A protein surface that mixes exposed oily side chains with flexible loops and scattered charges sets a binder two tasks at once: cover the greasy parts, and find partners for the polar groups around them. This site on UDP-glucose 4-epimerase was such a surface, mostly loops and strands, and the binder was a helical miniprotein of 74 residues. All structures and binding effects here were computed, and none was tested experimentally.

The target sequence: MSDTTETAALESTPTIEGEEKSRVAMTQAAIDLLADLVDKHGQLMFHQSGGCCDGSSPMCFPEGDFLTSEADVLLGHFDLPIDDAEKAGLDFWMSTEQFEYWKHTHLTIDVVPGRGSGFSVESPTGNRFIIRSTLMDVG

The starting binder: DEEELEKYKNKFIDYFAKRYDISDEEIEKLRNNKKANKLLKKFIKRFIDFGEEDDEDELERGAYPLYRILLKLR

Backbone model:
């Protein structure tokens, strides 16, 4: 069912120098799931890596469980609408290799039923994060 | 049982070492780093809990974050 959960409910703050448009957003379903996960795991992060053999879903980790480097692009920053400001921040990272693939697209993080990777914190909930994409007019 | 747990732990570590050409000395560095060892135990436990012994995609999903920590320790 195409529904309100496919519509972006929160756009990220742009993080790439010189860019003013959001490259990544999330649906209300993603916000709701992330709020629950923050309660269990603390502050979270996303990473989309070519090193993940299933490239259809970004990995969600507790902040600090994936160490980023110059091999990664910070695609956007979110402040989740939750009461605990210290845990509300959420960065979406992408490897430079993946960025070359996705650089002309706007991404929306959504949630679907199904079991994702056991290393991604949402897996025990019976849901998985996915990326929906559209072409983006980056100039 | 404890033999099955040790089997899964060894499989994950063997995959990690082979995939990224990691020496036994470097594995020991990870075990001696408090943050890295905590993450290693967390990922081994998740691998055991999901019971996907021959799933190389899932092994890679656990191994890659540890490799990123190892690069920082080098």

The binder faced the target with its third and fourth helices. Each design made one or more swaps in the template, meaning the best binder up to that point.

The first design was L40I/K72E. Binder L40, in helix 3, had no steady target contact, while K72, in helix 4, rested on target L67 and hydrogen bonded to the T68 backbone. Against the template, the pair was predicted to leave a poorer binder. No reliable pose emerged. Reversing the charge at 72 may have hurt, but the swaps could not be separated.

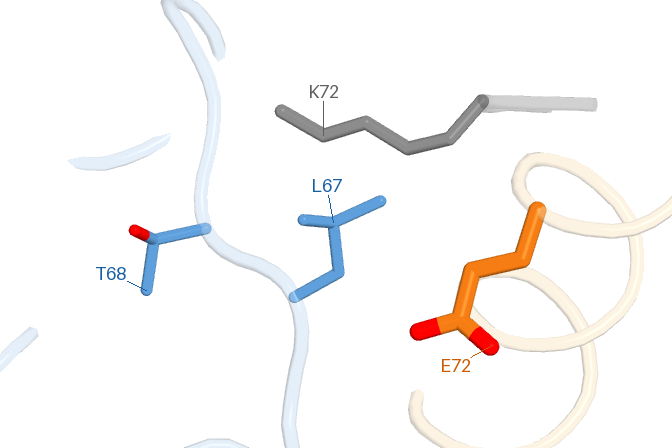
K72E near target L67 and T68, with the old side chain gray, the new one orange and target residues blue. Dashes in these pictures mark polar contacts in a single prediction; the description keeps to bonds found in a majority of the models.

E58L changed a helix 4 glutamate that hydrogen bonded to target S117 and the G118 backbone and lay against F119. The computed verdict: probably a worse binder. Its placement became uncertain. Leucine's side chain cannot hydrogen bond, so the loop presumably lost a well-positioned partner.

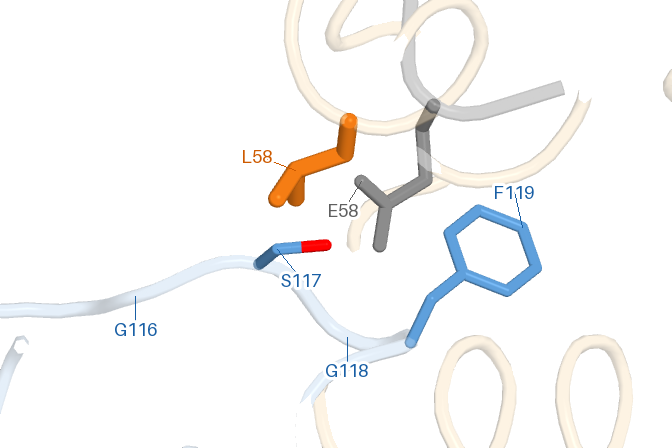
E58L beside target G116, S117, G118 and F119.

R68I replaced a helix 4 arginine that leaned on target F66, hydrogen bonded to S69 and formed a salt bridge with D72. My guess from the modelling was that it weakened binding. The variant found no convincing pose. Isoleucine offers a greasy surface, but lacks arginine's reach and polar tip.

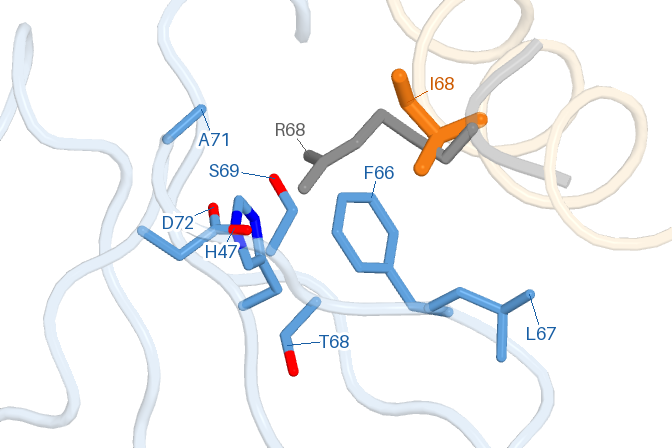
R68I laid onto the earlier design's pose, with target F66, S69, D72 and their neighbours.

E58D/R61M shortened the glutamate bonded to target S117 and G118, and removed a helix 4 arginine that paired with target D54 and touched M59. This binder was predicted to underperform the template. With no dependable complex to inspect, either the shorter acid or the lost positive charge could have been responsible.

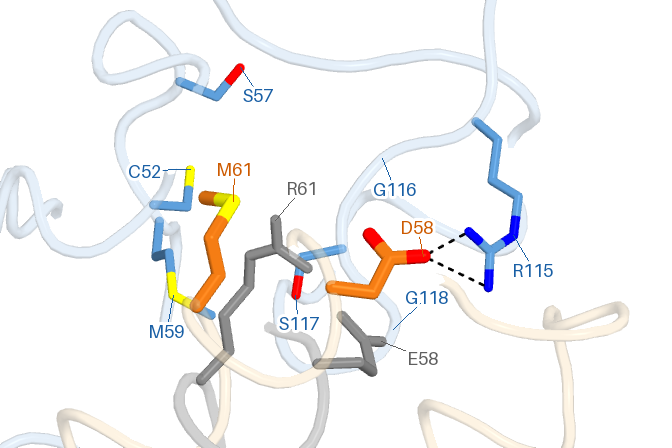
E58D/R61M with target residues including M59, S117 and G118.

I69Y put an aromatic ring where a helix 4 isoleucine met target L67. With this swap, predicted binding was comparable, and the template stayed. Tyrosine touched the same leucine and added no partners, suggesting that extra bulk had little to do there.

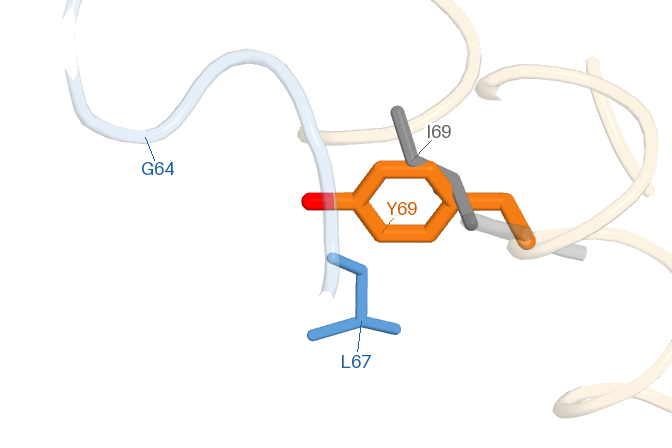
I69Y next to target G64 and L67.

In K35E/Y64N/K72A, binder K35 had bonded to the target G64 backbone, Y64 had covered S49 and F66, and K72 had contacted L67 and T68. The trio was predicted to make a poorer binder than the template. Its position on the target was unresolved. Losing an aromatic ring and both lysines left several possible causes.

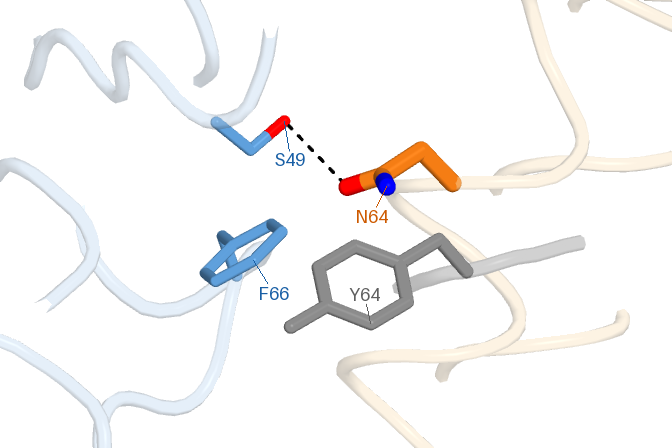
Y64N facing target S49 and F66.

R61K exchanged one positive side chain for another at the position that bridged to target D54 and touched M59. The model's call: probably a better binder. Lysine kept the M59 contact but dropped the salt bridge, and binder F12, in helix 1, gained contact with target F119. The bridge was evidently dispensable, and the slimmer side chain may have let the binder settle differently. This became the template.

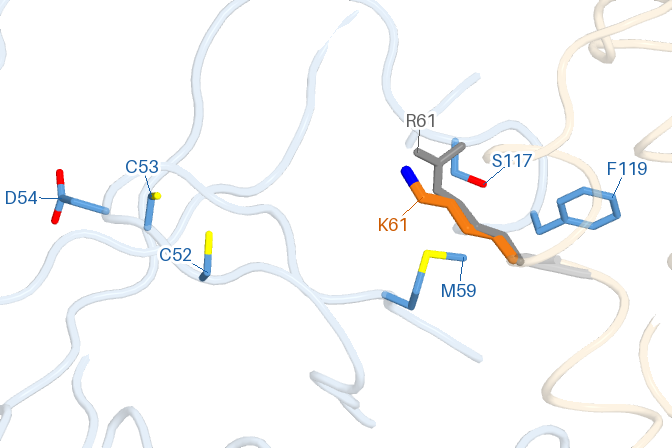
R61K among target C52, C53, D54, M59, S117 and F119.

Next came F43L/Y64F/K72N. Binder F43, in helix 3, sat against target F61 and F119, Y64 against S49 and F66, and K72 against L67. My reading of the prediction was that binding weakened greatly. No trustworthy arrangement remained to show whether the lost ring, hydroxyl or lysine mattered most.

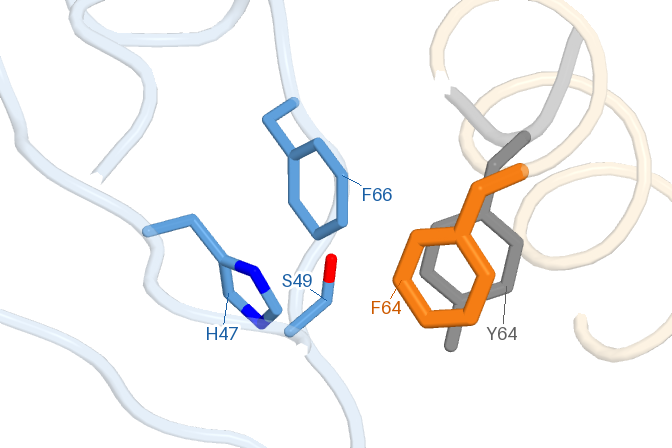
Y64F near target H47, S49 and F66.

R46N shortened a helix 3 arginine that lay on target F119. The binder carrying it was predicted to fall far below the template, and it lacked a well-defined pose. Arginine has a long hydrocarbon stem as well as a charge, and asparagine probably could substitute for neither.

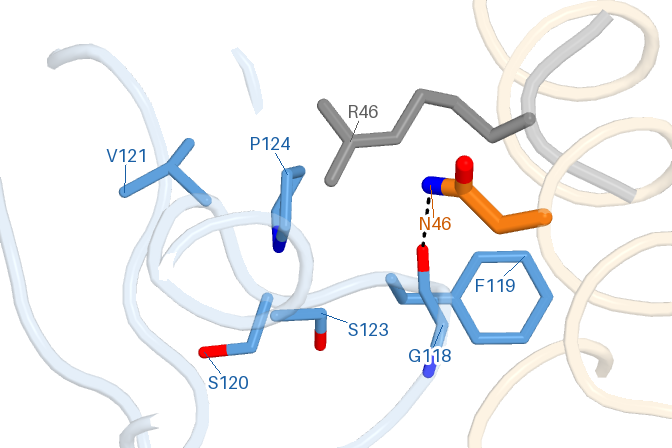
R46N alongside target G118, F119, S120, V121, S123 and P124.

K35Y/L39Q/I69T altered the binder's K35, which no longer had a steady contact, L39, which touched target D65, and I69, which touched L67. With these swaps, binding was expected to be about the same. Y35 lay against target G64 and L67 and bonded to the G64 backbone, Q39 bonded to the D65 backbone, and T69 still met L67. Binder K72 regained its T68 hydrogen bond, while R68 lost one to the L67 backbone. New contacts did not add up to a gain, and the template was kept.

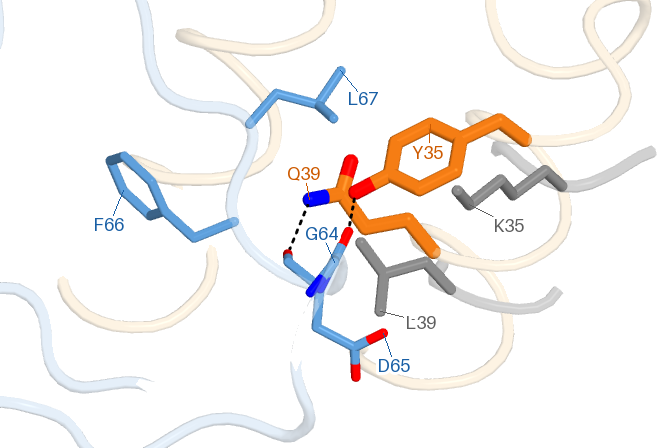
K35Y/L39Q beside target G64, D65, F66 and L67.

F50Y/R68K changed both contact helices. Binder F50 covered target G118 and P124 and made a backbone hydrogen bond to R115, while R68 engaged F66, L67, S69 and D72. The pair was predicted to leave a much poorer binder, one that could not be placed reliably. I suspected R68K, since lysine keeps the charge but lacks arginine's flat, forked hydrogen-bonding group, though neither swap was tried alone.

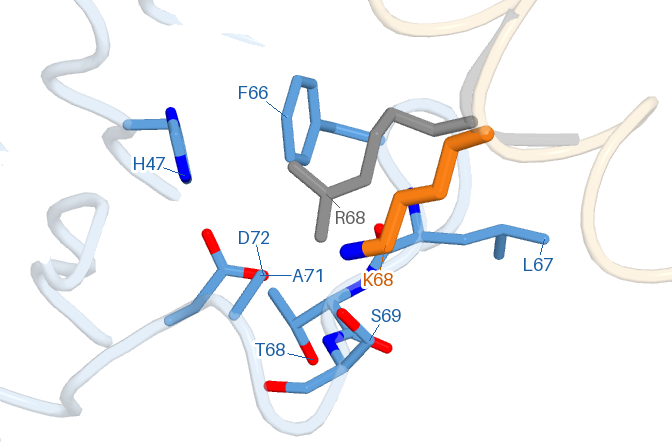
R68K laid onto the earlier design's pose, near target F66, L67, S69 and D72.

F47V took away a helix 3 ring that rested on target F119. The computed assessment: probably a far worse binder. The binding mode became unclear. Valine is hydrophobic too, but likely too short to cover that exposed phenylalanine.

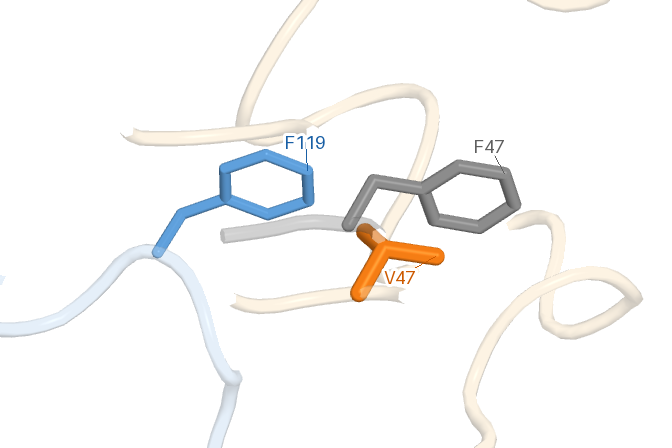
F47V laid onto the earlier design's pose, opposite target F119.

L39F/F43S enlarged the binder residue touching target D65 and shrank the one against F61 and F119. My guess, going by the model, was a severe loss of binding. No credible complex formed. A small, polar serine seemed a poor neighbour for those rings, although the added bulk at 39 may have contributed.

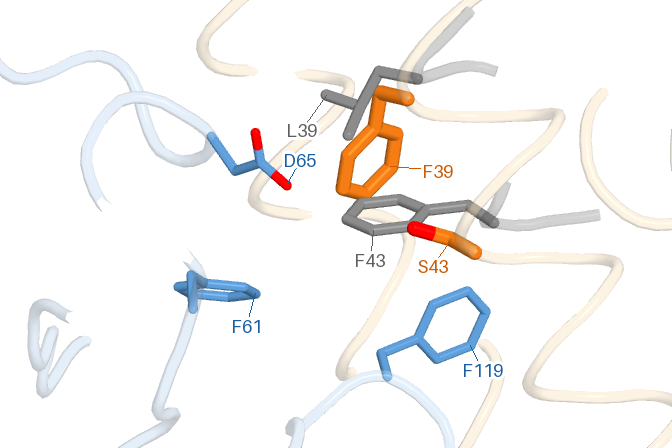
L39F/F43S with target F61, D65 and F119.

F43L by itself put leucine in place of the ring touching target F61 and F119. This binder was predicted to underperform the template by a wide margin, again without a settled pose. In these particular surroundings, the smaller side chain may have filled the space too loosely.

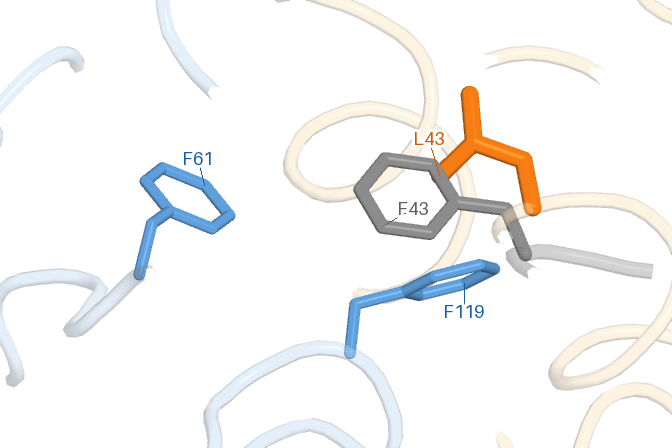
F43L opposite target F61 and F119.

F50Y/Y64F added a hydroxyl to the binder ring over target G118 and P124 and removed one from the ring over S49 and F66. With both made, predicted binding was better. Y50 kept its contacts and also lay against target R115, F64 kept its partners, and binder R68 lost its hydrogen bond to S69. The wider coverage at 50 may have helped, but the credit belonged to the pair, which joined the template. Each swap had appeared in a losing design, a reminder that a group's result does not judge every member.

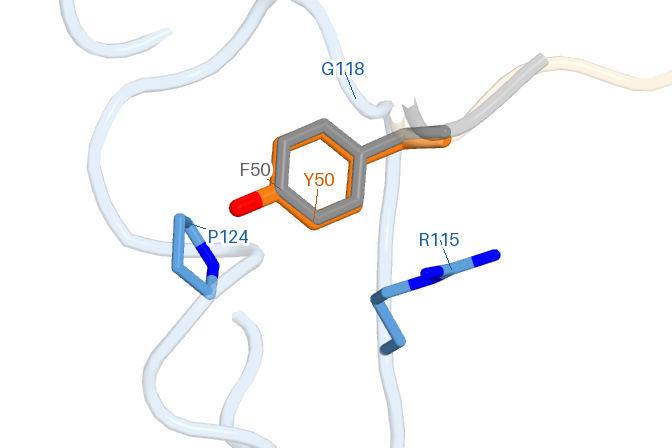
F50Y against target R115, G118 and P124.

F43L/R68K changed the binder's ring at target F61 and F119 and its arginine at F66, L67 and D72. Against the new template, it was predicted to give a much poorer binder. The model offered no firm pose. F43L alone had hurt the previous template, so this result could not convict the lysine.

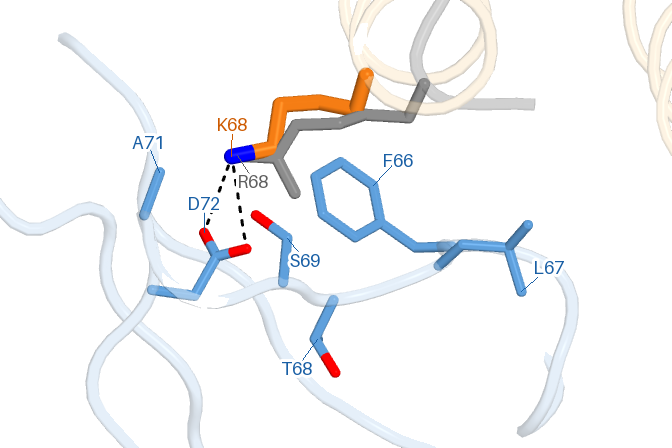
R68K near target F66, L67, T68, S69, A71 and D72.

F43L/P65I combined that leucine swap, facing target F61 and F119, with replacement of a helix 4 proline touching F61 and F66. The prediction: probably a neutral change. L43 touched only F119, but I65 spread across target M59, F61, F66 and F119. Binder L39 reached L67 and K61 reached S117 and F119, while R46 lost contact with G118 and R68 lost its L67 backbone bond. Isoleucine plausibly supplied packing that leucine gave up. The template stayed as it was.

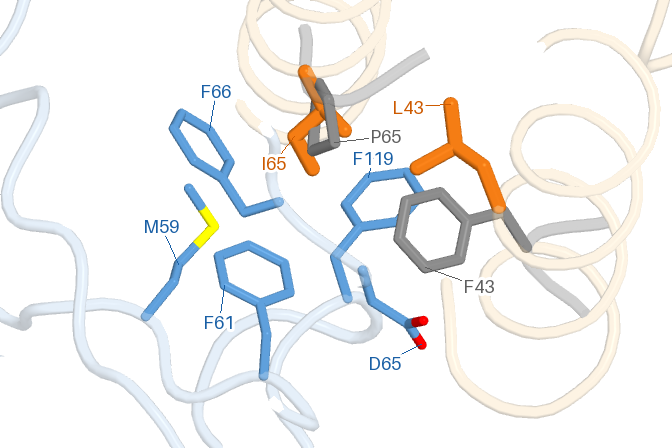
F43L/P65I among target M59, F61, D65, F66 and F119.

K9I/F43L/E52G paired the same swap at target F61 and F119 with changes to binder K9, in helix 1, and E52, in a loop, neither of which had a steady target contact. My reading of the model was that binding strengthened greatly, and this became the template. L43 met both target rings, I9 still made no steady contact, and G52 only grazed R115. Binder I44 gained F119, L39 gained L67 and K42 packed against D65, while R46 left G118 and F119.

The contacts did not really explain so large a gain. Isoleucine might have altered the binder's internal packing, and glycine its loop geometry, letting leucine fit better. No swap could claim the credit alone, but the value of F43L clearly depended on its company.

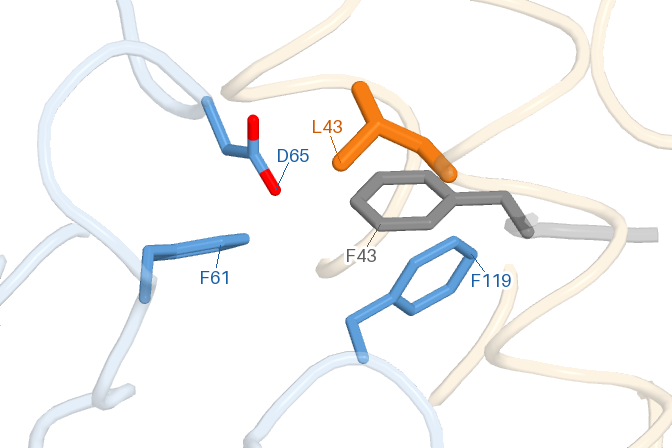
F43L with target F61, D65 and F119.

I44M/E58D changed the binder's helix 3 isoleucine on target F119 and the glutamate bonded to S117 and G118. With these swaps, binding was expected to be far poorer. M44 still touched F119, but D58 barely reached the loop and made none of glutamate's hydrogen bonds. Binder Y50 also lost its backbone bond to R115, and F64 came away from F66. Aspartate, one carbon shorter, was the likelier culprit, consistent with the earlier losses involving position 58, though methionine was not cleared.

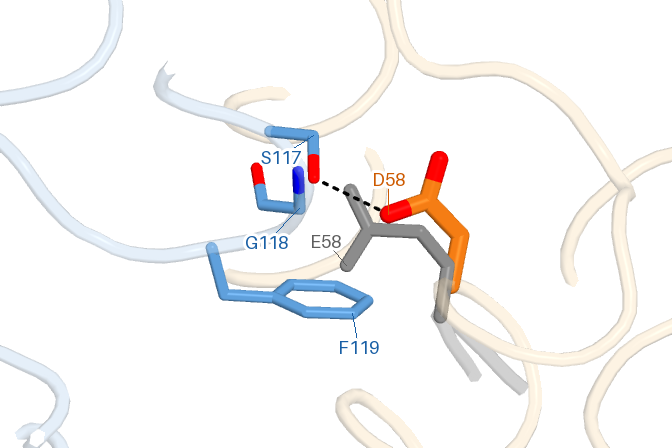
E58D beside target S117, G118 and F119.

The best design overall carried K9I/F43L/F50Y/E52G/R61K/Y64F. It was predicted to bind far better than the starting binder, with a confidently modelled interface.

Its sequence: DEEELEKYINKFIDYFAKRYDISDEEIEKLRNNKKANKLLKKLIKRFIDYGGEDDEDELEKGAFPLYRILLKLR

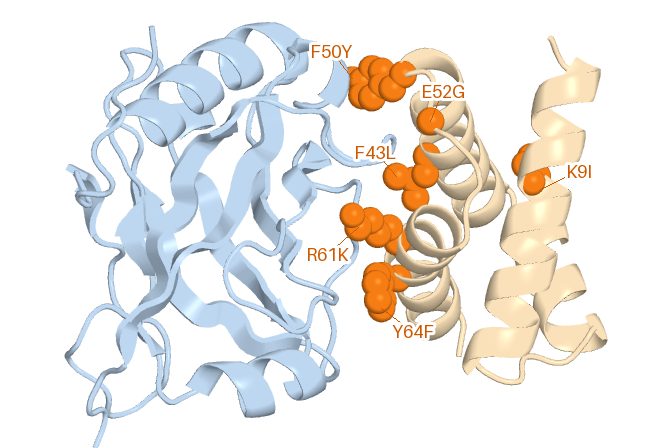
The final complex, with the target pale blue, the binder pale orange and side chains that differ from the start as orange spheres.

The predictions favored a binder that surrounded target F119 with hydrophobic side chains, here F12, L43, I44 and F47, with L43 also covering target F61. Position 47 preferred its ring to valine, while 43 accepted leucine only alongside certain other swaps. Aromatic residues at 50 and 64 covered the flanks, Y50 over target G118, V121 and P124, and F64 over S49, G50 and F66.

Around that oily centre, the models favored long polar side chains: glutamate at 58 for target S117 and the G118 backbone, arginine at 68 for F66 and D72, and arginine at 46, which ended up against P62 and V121 and shared D65 with binder K42. Lysine was preferred to arginine at 61, beside target M59. Lysine at 72 stayed on L67 and T68, though it was never changed alone, and positions 35, 39 and 69 tolerated some variety. The changes to avoid, by these predictions, were shortening the side chains at 46, 47, 58 or 68, and trading the polar tips of 58 or 68 for plain hydrocarbon.